The target is a gene transfer agent family protein from Maritimibacter, or possibly one domain of it. The site spans several helices, their neighbouring loops and a little strand, and the binder is a nanobody. Every structure and binding effect here is inferred by computation, not observed.

Target: MGKGMDPRSRKTFEADGKTWTLQFTTNALVELEEAVGKKIDAFLEAESHSLKDLRTMFWAGLIEHHPEVTQKQAGDIIDAAGGLEAIMGIINGAMTASLPEADAEDGSKGGAVGNGKAAA

Starting nanobody: EVQLVESGGGLVQPGGSLRLSCTTSTSSFRYYTMGWYRQAPGKQRELVASIALINYTTYADSMKGRFTISRDNARNTVFLEMNNLTTEDTAVYYCNAYRELRNRPAANYWGQGTQVTVSS

Here is the predicted structure of the unmutated complex.
Amino acid sequence: MGKGMDPRSRKTFEADGKTWTLQFTTNALVELEEAVGKKIDAFLEAESHSLKDLRTMFWAGLIEHHPEVTQKQAGDIIDAAGGLEAIMGIINGAMTASLPEADAEDGSKGGAVGNGKAAA
Amino acid sequence: EVQLVESGGGLVQPGGSLRLSCTTSTSSFRYYTMGWYRQAPGKQRELVASIALINYTTYADSMKGRFTISRDNARNTVFLEMNNLTTEDTAVYYCNAYRELRNRPAANYWGQGTQVTVSS
Repeated sequence: MGKGMDPRSRKTFEADGKTWTLQFTTNALVELEEAVGKKIDAFLEAESHSLKDLRTMFWAGLIEHHPEVTQKQAGDIIDAAGGLEAIMGIINGAMTASLPEADAEDGSKGGAVGNGKAAA
Repeated sequence: EVQLVESGGGLVQPGGSLRLSCTTSTSSFRYYTMGWYRQAPGKQRELVASIALINYTTYADSMKGRFTISRDNARNTVFLEMNNLTTEDTAVYYCNAYRELRNRPAANYWGQGTQVTVSS
């Protein structure tokens, strides 16, 4: 039974004629920590990251739904998708949707902060 | 609700520098993609720079080499260092905070904007 029913943390994209599913589950984060040799908080707080680290993060996001994908194959998928710039938004969205939200609020309220569309 | 407080705008001579700051009220600041946008009279709002998880930065091509975005997660603050300013940089600069959420619409907050005027 599929119990990871968080549709906003689960992102799909097309590359090389296939649909890929990206999701940072708890197990994905464990695998990321092991692969980069850092705790997740330290990884997220680092000032910069190598291409290897970025590929590793992407790979970790794939393994829940595509457990057969190697890190080298993750690089091939990045290339097929149009490069890191093409997928970084999706990676960021999947990751942030999986992280703690105790004090987050959505932007649909129209509060005291400005609305970007209104400034035009 | 997340509030964005911008500062650092003002009048500066050509060739000068300014540092914009934007402080947020959320304890989950580190999970937001923070951005600076600008809008000159008669033009569309355009991205200047953004900084996402893992300090992944994106710059508009026209800002290449003159502007630097950074963040201080401990102080919930994003900065834009603007150097070698010209009259073409005159605009209202807006801070943006964006984050995908698990079970709610994405959080998307805008500041009220701060005026930057480059004039002799």

Numbering is sequential along each chain, not by an antibody scheme. All mutations are in the binder, and each step is made on and compared with the baseline, the best design so far.

Q: Binder I54 in CDR2 lies against target F43, L44, H49, L54 and M57. In CDR3, L101 touches target E101 and R102 forms a salt bridge with target D6. Do I54P, L101G and R102K cost us any binding?

A: Yes, binding is predicted to weaken. Proline keeps the contacts at 54, but glycine only grazes the target and lysine drops the D6 bridge. Thinner CDR3 contact may contribute, though no mutation is isolated.

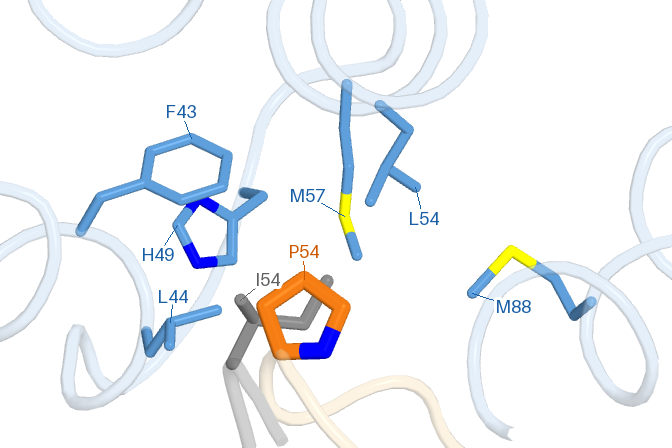
I54P among target F43, L44, H49, L54 and M57, with the old side chain gray, the new one orange and target residues blue. Dashes in these pictures mark polar contacts in a single prediction; only those that persist from model to model count as bonds in the text.

Q: Binder I54 fills that largely hydrophobic pocket, and Y56 rests on target M88. Could you help me understand how I54T with Y56V affects recognition?

A: Predicted recognition suffers badly, and no reliable pose emerges. Threonine probably brings a hydroxyl into greasy surroundings, while valine may be too short to reach M88.

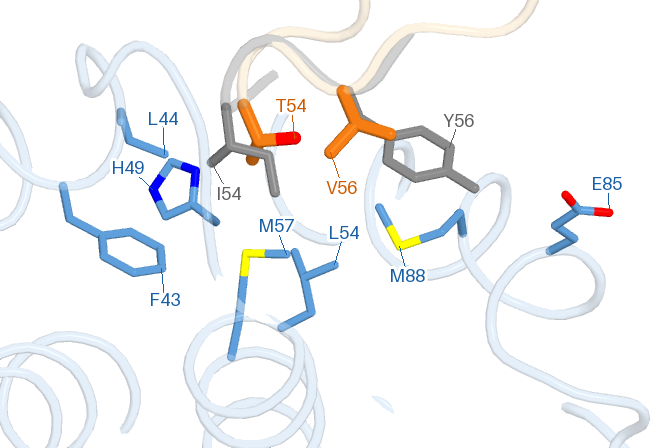
I54T and Y56V laid onto the baseline's pose, near target F43, L44, M57 and M88.

Q: Binder R30 in CDR1 pairs with target E45, and L101 touches target E101. Would the R30N, L101I variant outcompete the baseline?

A: No, it is predicted to lose. Asparagine still touches E45 but cannot form a salt bridge, a plausible cost. Binder I101 adds a backbone hydrogen bond to target R8, while the pose shifts and binder T33 loses its bond to target N92.

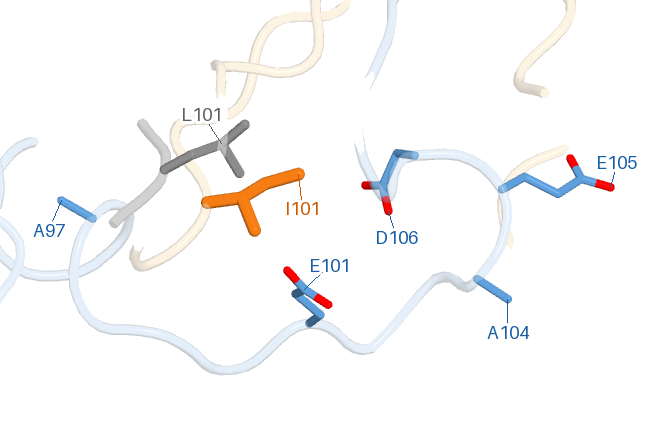
L101I near target A97, E101 and E105.

Q: In CDR3, binder P105 only brushes target R8, and Y109 has no lasting contact. Do P105A and Y109R cost us anything?

A: No cost; predicted binding holds, and the baseline stays. Although the pose shifts, alanine still just brushes R8 and arginine finds no steady partner, so both positions seem peripheral.

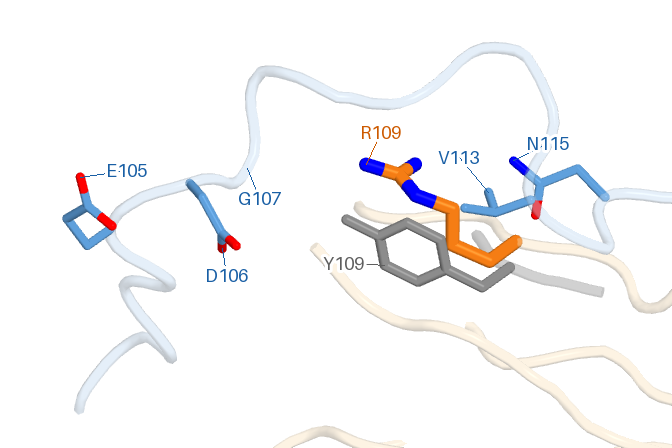
Y109R near target E105, D106 and N115.

Q: Binder Y56 rests on target M88, and R102 bonds to target D6, S98 and E101. What do Y56F and R102K do to recognition?

A: It looks essentially the same in the prediction, so neither is kept. Phenylalanine touches target E85 as well as M88, while lysine retains only the backbone bond to E101. The D6 bridge may be dispensable, or a gain at 56 may offset its loss.

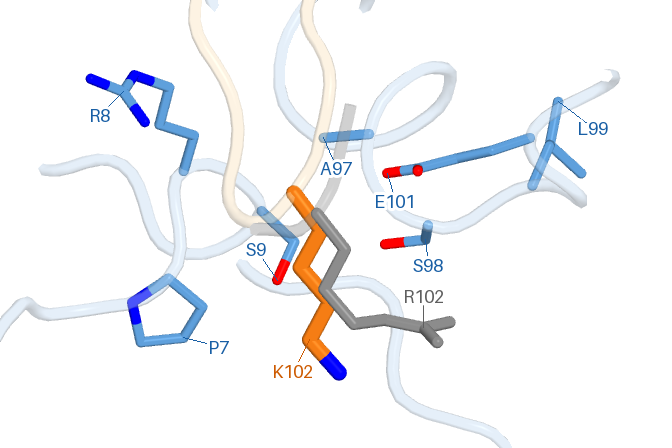
R102K near target R8, A97, S98 and E101.

Q: Binder A52 skims target N92, N55 touches target E47 and bonds to the backbone of A46 and E47, and A107 has no steady contact. Would A52T, N55G and A107E together outcompete the baseline?

A: No, the variant is expected to lose. Threonine presses on N92, glycine gives up the contacts at 55, and glutamate merely grazes target K109. Binder L53 also loses its backbone bond to N92, suggesting that crowding at 52 or flexibility at 55 unsettles CDR2.

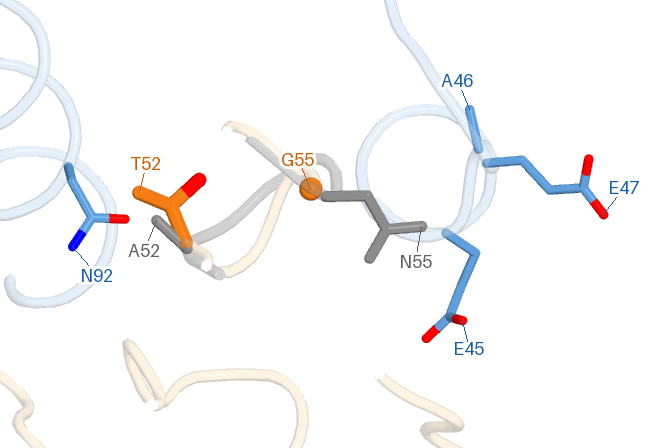
N55G and A52T near target A46, E47 and N92.

Q: In CDR1, binder S27 and T33 hydrogen-bond to target D103 and N92 respectively, while L101 in CDR3 touches target E101. Do S27N, T33I and L101I cost us binding?

A: Yes, the predicted loss is large. Both CDR1 positions lose steady contact, though I101 again bonds to target R8 through its backbone. Isoleucine at 33 has no hydroxyl to offer N92, which may be part of the reason.

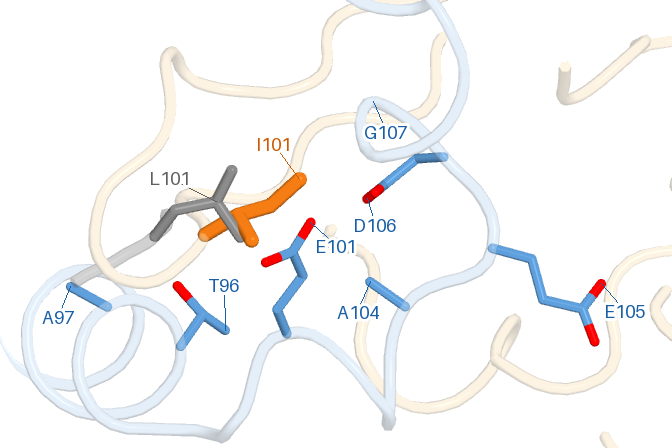
L101I near target T96, A97 and E101.

Q: Binder L53 lies on target M95 and T96 with a backbone bond to N92, and N55 bonds to the target backbone at A46 and E47. How do L53I and N55H affect recognition?

A: Predicted recognition improves, and this becomes the baseline. Isoleucine keeps the contacts at 53 and adds target L44, while histidine leans on E47 without asparagine's bonds. Fuller hydrophobic packing is a plausible reason, but the pose shifts and the two mutations cannot be separated.

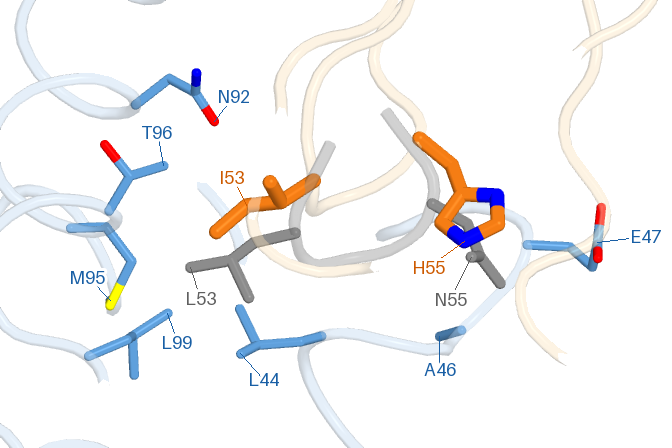
L53I and N55H near target L44, E47, N92, M95 and T96.

Q: Binder E100 forms a salt bridge with target K11 and backbone bonds with T96 and A97, and R102 bonds to target R8, S98 and E101. Would the E100Q, R102I variant outcompete the baseline?

A: No, it is predicted to lose heavily. Glutamine keeps only a hydrogen bond to K11, and isoleucine touches target D6 and A97 without bonding. Losing both the charge pair and the backbone bonds probably loosens CDR3.

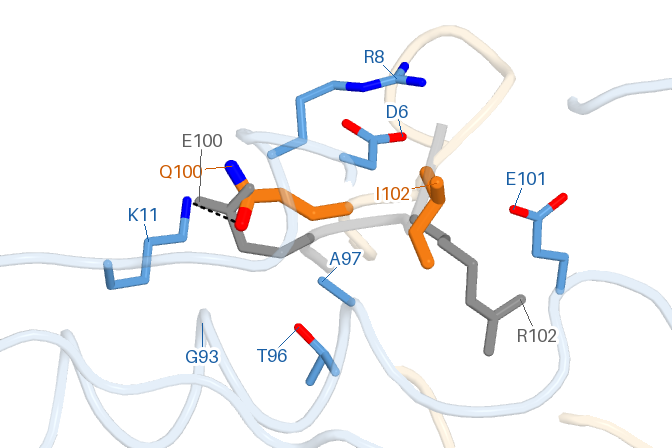
R102I and E100Q near target D6, R8, K11, A97 and E101.

Q: Binder I53 covers target L44, M95 and T96, and I54 now contacts target L44, H49, M57 and M88. Do I53L and I54S cost us anything?

A: Yes, predicted binding falls sharply. Leucine still meets L44 and T96, but serine trades its packing for a hydrogen bond to target N92. Since leucine served at 53 in the starting design, the small polar residue at 54 is the likelier cause.

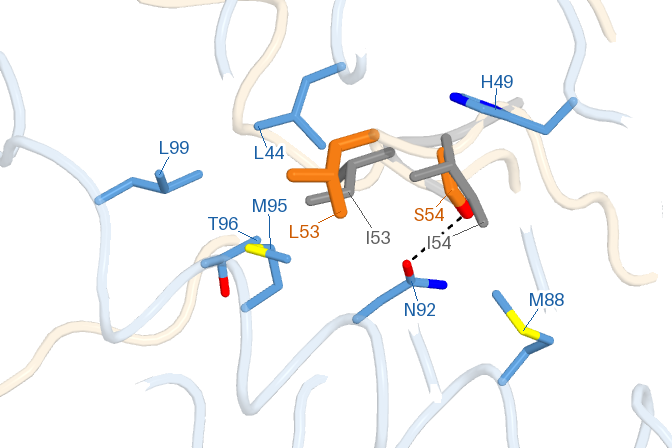
I54S and I53L near target L44, H49, M88, N92 and M95.

Q: Binder S28 touches target A102, I54 occupies its pocket, and N103 brushes target P7. What is the effect of S28N, I54V and N103H on recognition?

A: It is predicted to improve, and all three are carried forward. Valine contacts target F43, L44, H49 and M57, histidine settles on P7, and asparagine only skims target P100 and D103. A compact hydrophobe in the pocket and a ring against proline may both help.

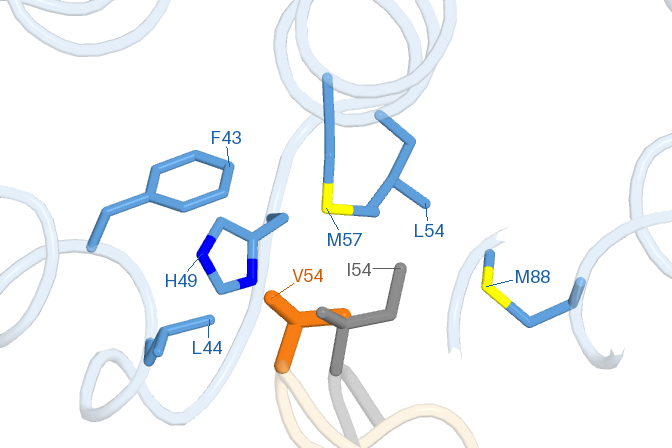
I54V among target F43, L44, H49, L54 and M57.

Q: Binder N28 skims target P100 and D103, A52 skims target N92, and L101 touches target E101. Would N28S, A52S and L101H together outcompete the baseline?

A: No, the prediction favors the baseline. Both serines make only glancing contact, and histidine hydrogen-bonds to E101. Binder V54 loses target F43 and H55 loses a bond to the backbone of target E45, but new bonds form elsewhere, so the contacts give no clear explanation.

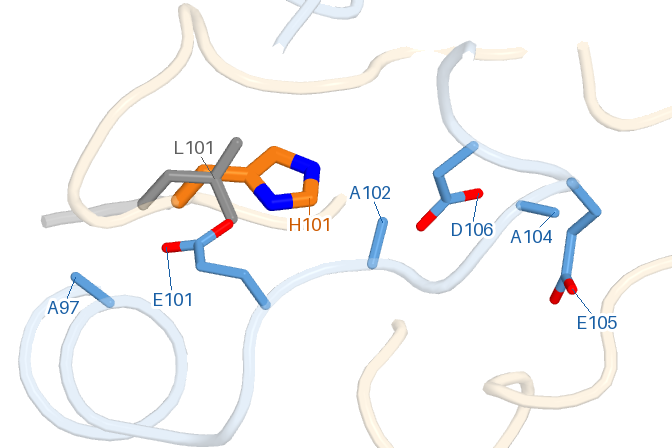
L101H near target A97, E101 and D106.

Q: Binder Y56 rests on target M88, and H103 on target P7. Do Y56W and H103Y cost us binding?

A: No, the design gains predicted binding and becomes the baseline. Tryptophan spreads across target L84, E85 and M88, while tyrosine stays on P7. The larger ring at 56 plausibly covers more of this helix, though either mutation could contribute.

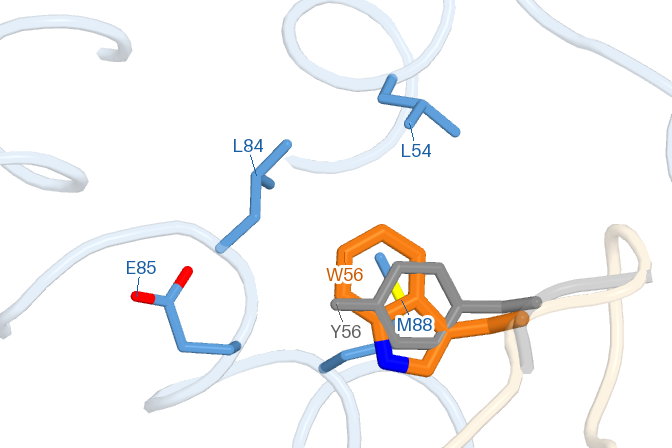
Y56W near target L54, L84, E85 and M88.

Q: Binder I53 sits against target L44, N92 and M95, and L101 against target E101. Could you help me understand the effect of I53D with L101F?

A: Predicted recognition suffers severely, with no dependable pose. Aspartate would bury a charge beside leucine and methionine, which is probably costly, and phenylalanine's bulk may add to the problem.

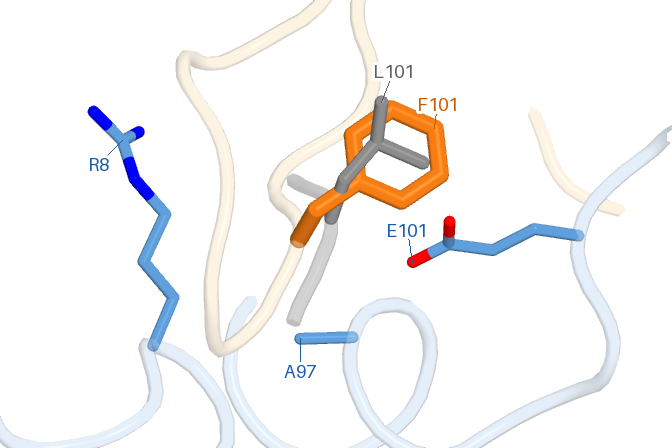
L101F laid onto the baseline's pose, near target R8, A97 and E101.

Q: Binder V54 fills the pocket around target F43, L44 and M57, and R99 hydrogen-bonds to the backbone of target T96, L99 and P100. Would the V54S, R99L variant outcompete the baseline?

A: No, it is expected to lose by a wide margin, and the model cannot place it with confidence. Serine likely underfills the pocket, and leucine's side chain cannot donate arginine's hydrogen bonds.

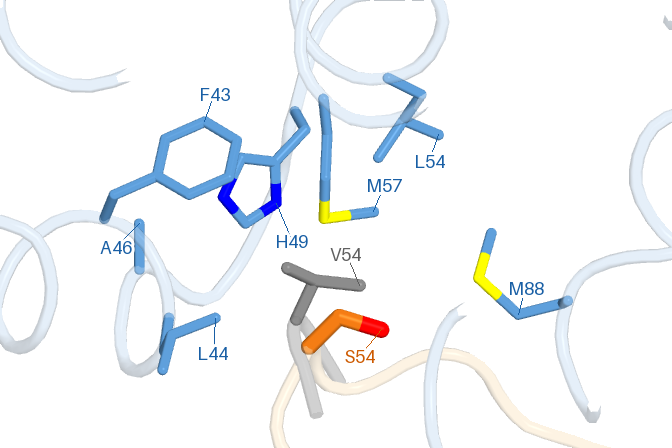
V54S laid onto the baseline's pose, near target F43, L44, H49, L54 and M57.

Q: Binder Y31 bonds to target D41 and lies against L44, L99 and P100, while Y103 rests on target P7. Do Y31R and Y103R cost us anything?

A: Yes, much predicted binding is lost. Binder R31 forms a salt bridge with D41 and keeps L99 but loses L44 and P100, and R103 only grazes its surroundings. The new charge pair apparently cannot replace aromatic packing.

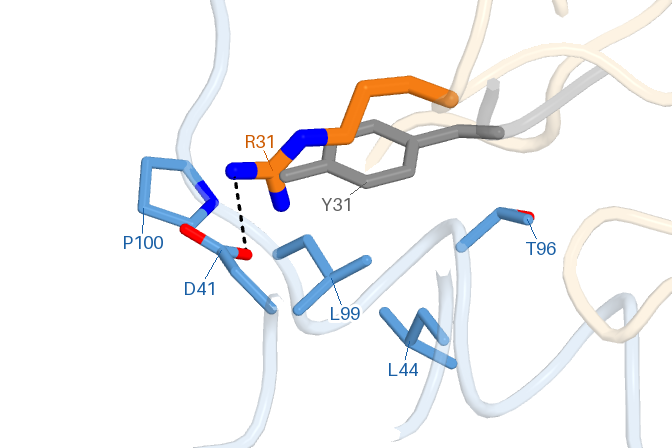
Y31R near target D41, L44, L99 and P100.

The best design overall comes from the Y56W and H103Y step. It carries S28N, L53I, I54V, N55H, Y56W and N103Y relative to the start, and it is predicted to bind far better, with a confidently modelled interface.

Final nanobody: EVQLVESGGGLVQPGGSLRLSCTTSTSNFRYYTMGWYRQAPGKQRELVASIAIVHWTTYADSMKGRFTISRDNARNTVFLEMNNLTTEDTAVYYCNAYRELRYRPAANYWGQGTQVTVSS

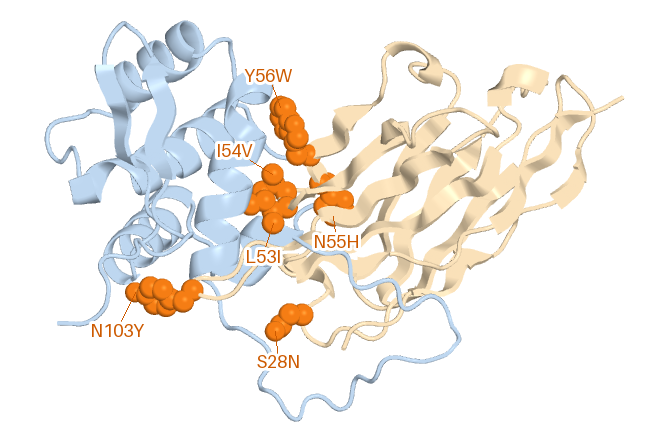
The final complex, with the target pale blue, the binder pale orange and side chains that differ from the start as orange spheres.

Because mutations always come in groups, preferences at single positions remain inferences. The predictions favor a hydrophobic CDR2 core: isoleucine at binder 53 against target L44 and M95, valine at 54 in the pocket by target F43 and M57, and a large aromatic at 56 over target L84 and M88. Rings also suit binder 31 against target L99 and P100, 55 against target E47, and 103 against target P7.

Around that core, they favor keeping polar partners: binder R30 for target D41 and E45, T33 for target N92, R99 for the target backbone near T96, and E100 for target K11. Binder 102 seems to accept arginine or lysine, and 105 and 109 appear tolerant. The predictions argue against a charge at 53, a small polar residue at 54, glycine at 55 and arginine in place of the aromatics at 31 and 103. No variant that replaces binder L101 matches its baseline, so leucine is the cautious choice there.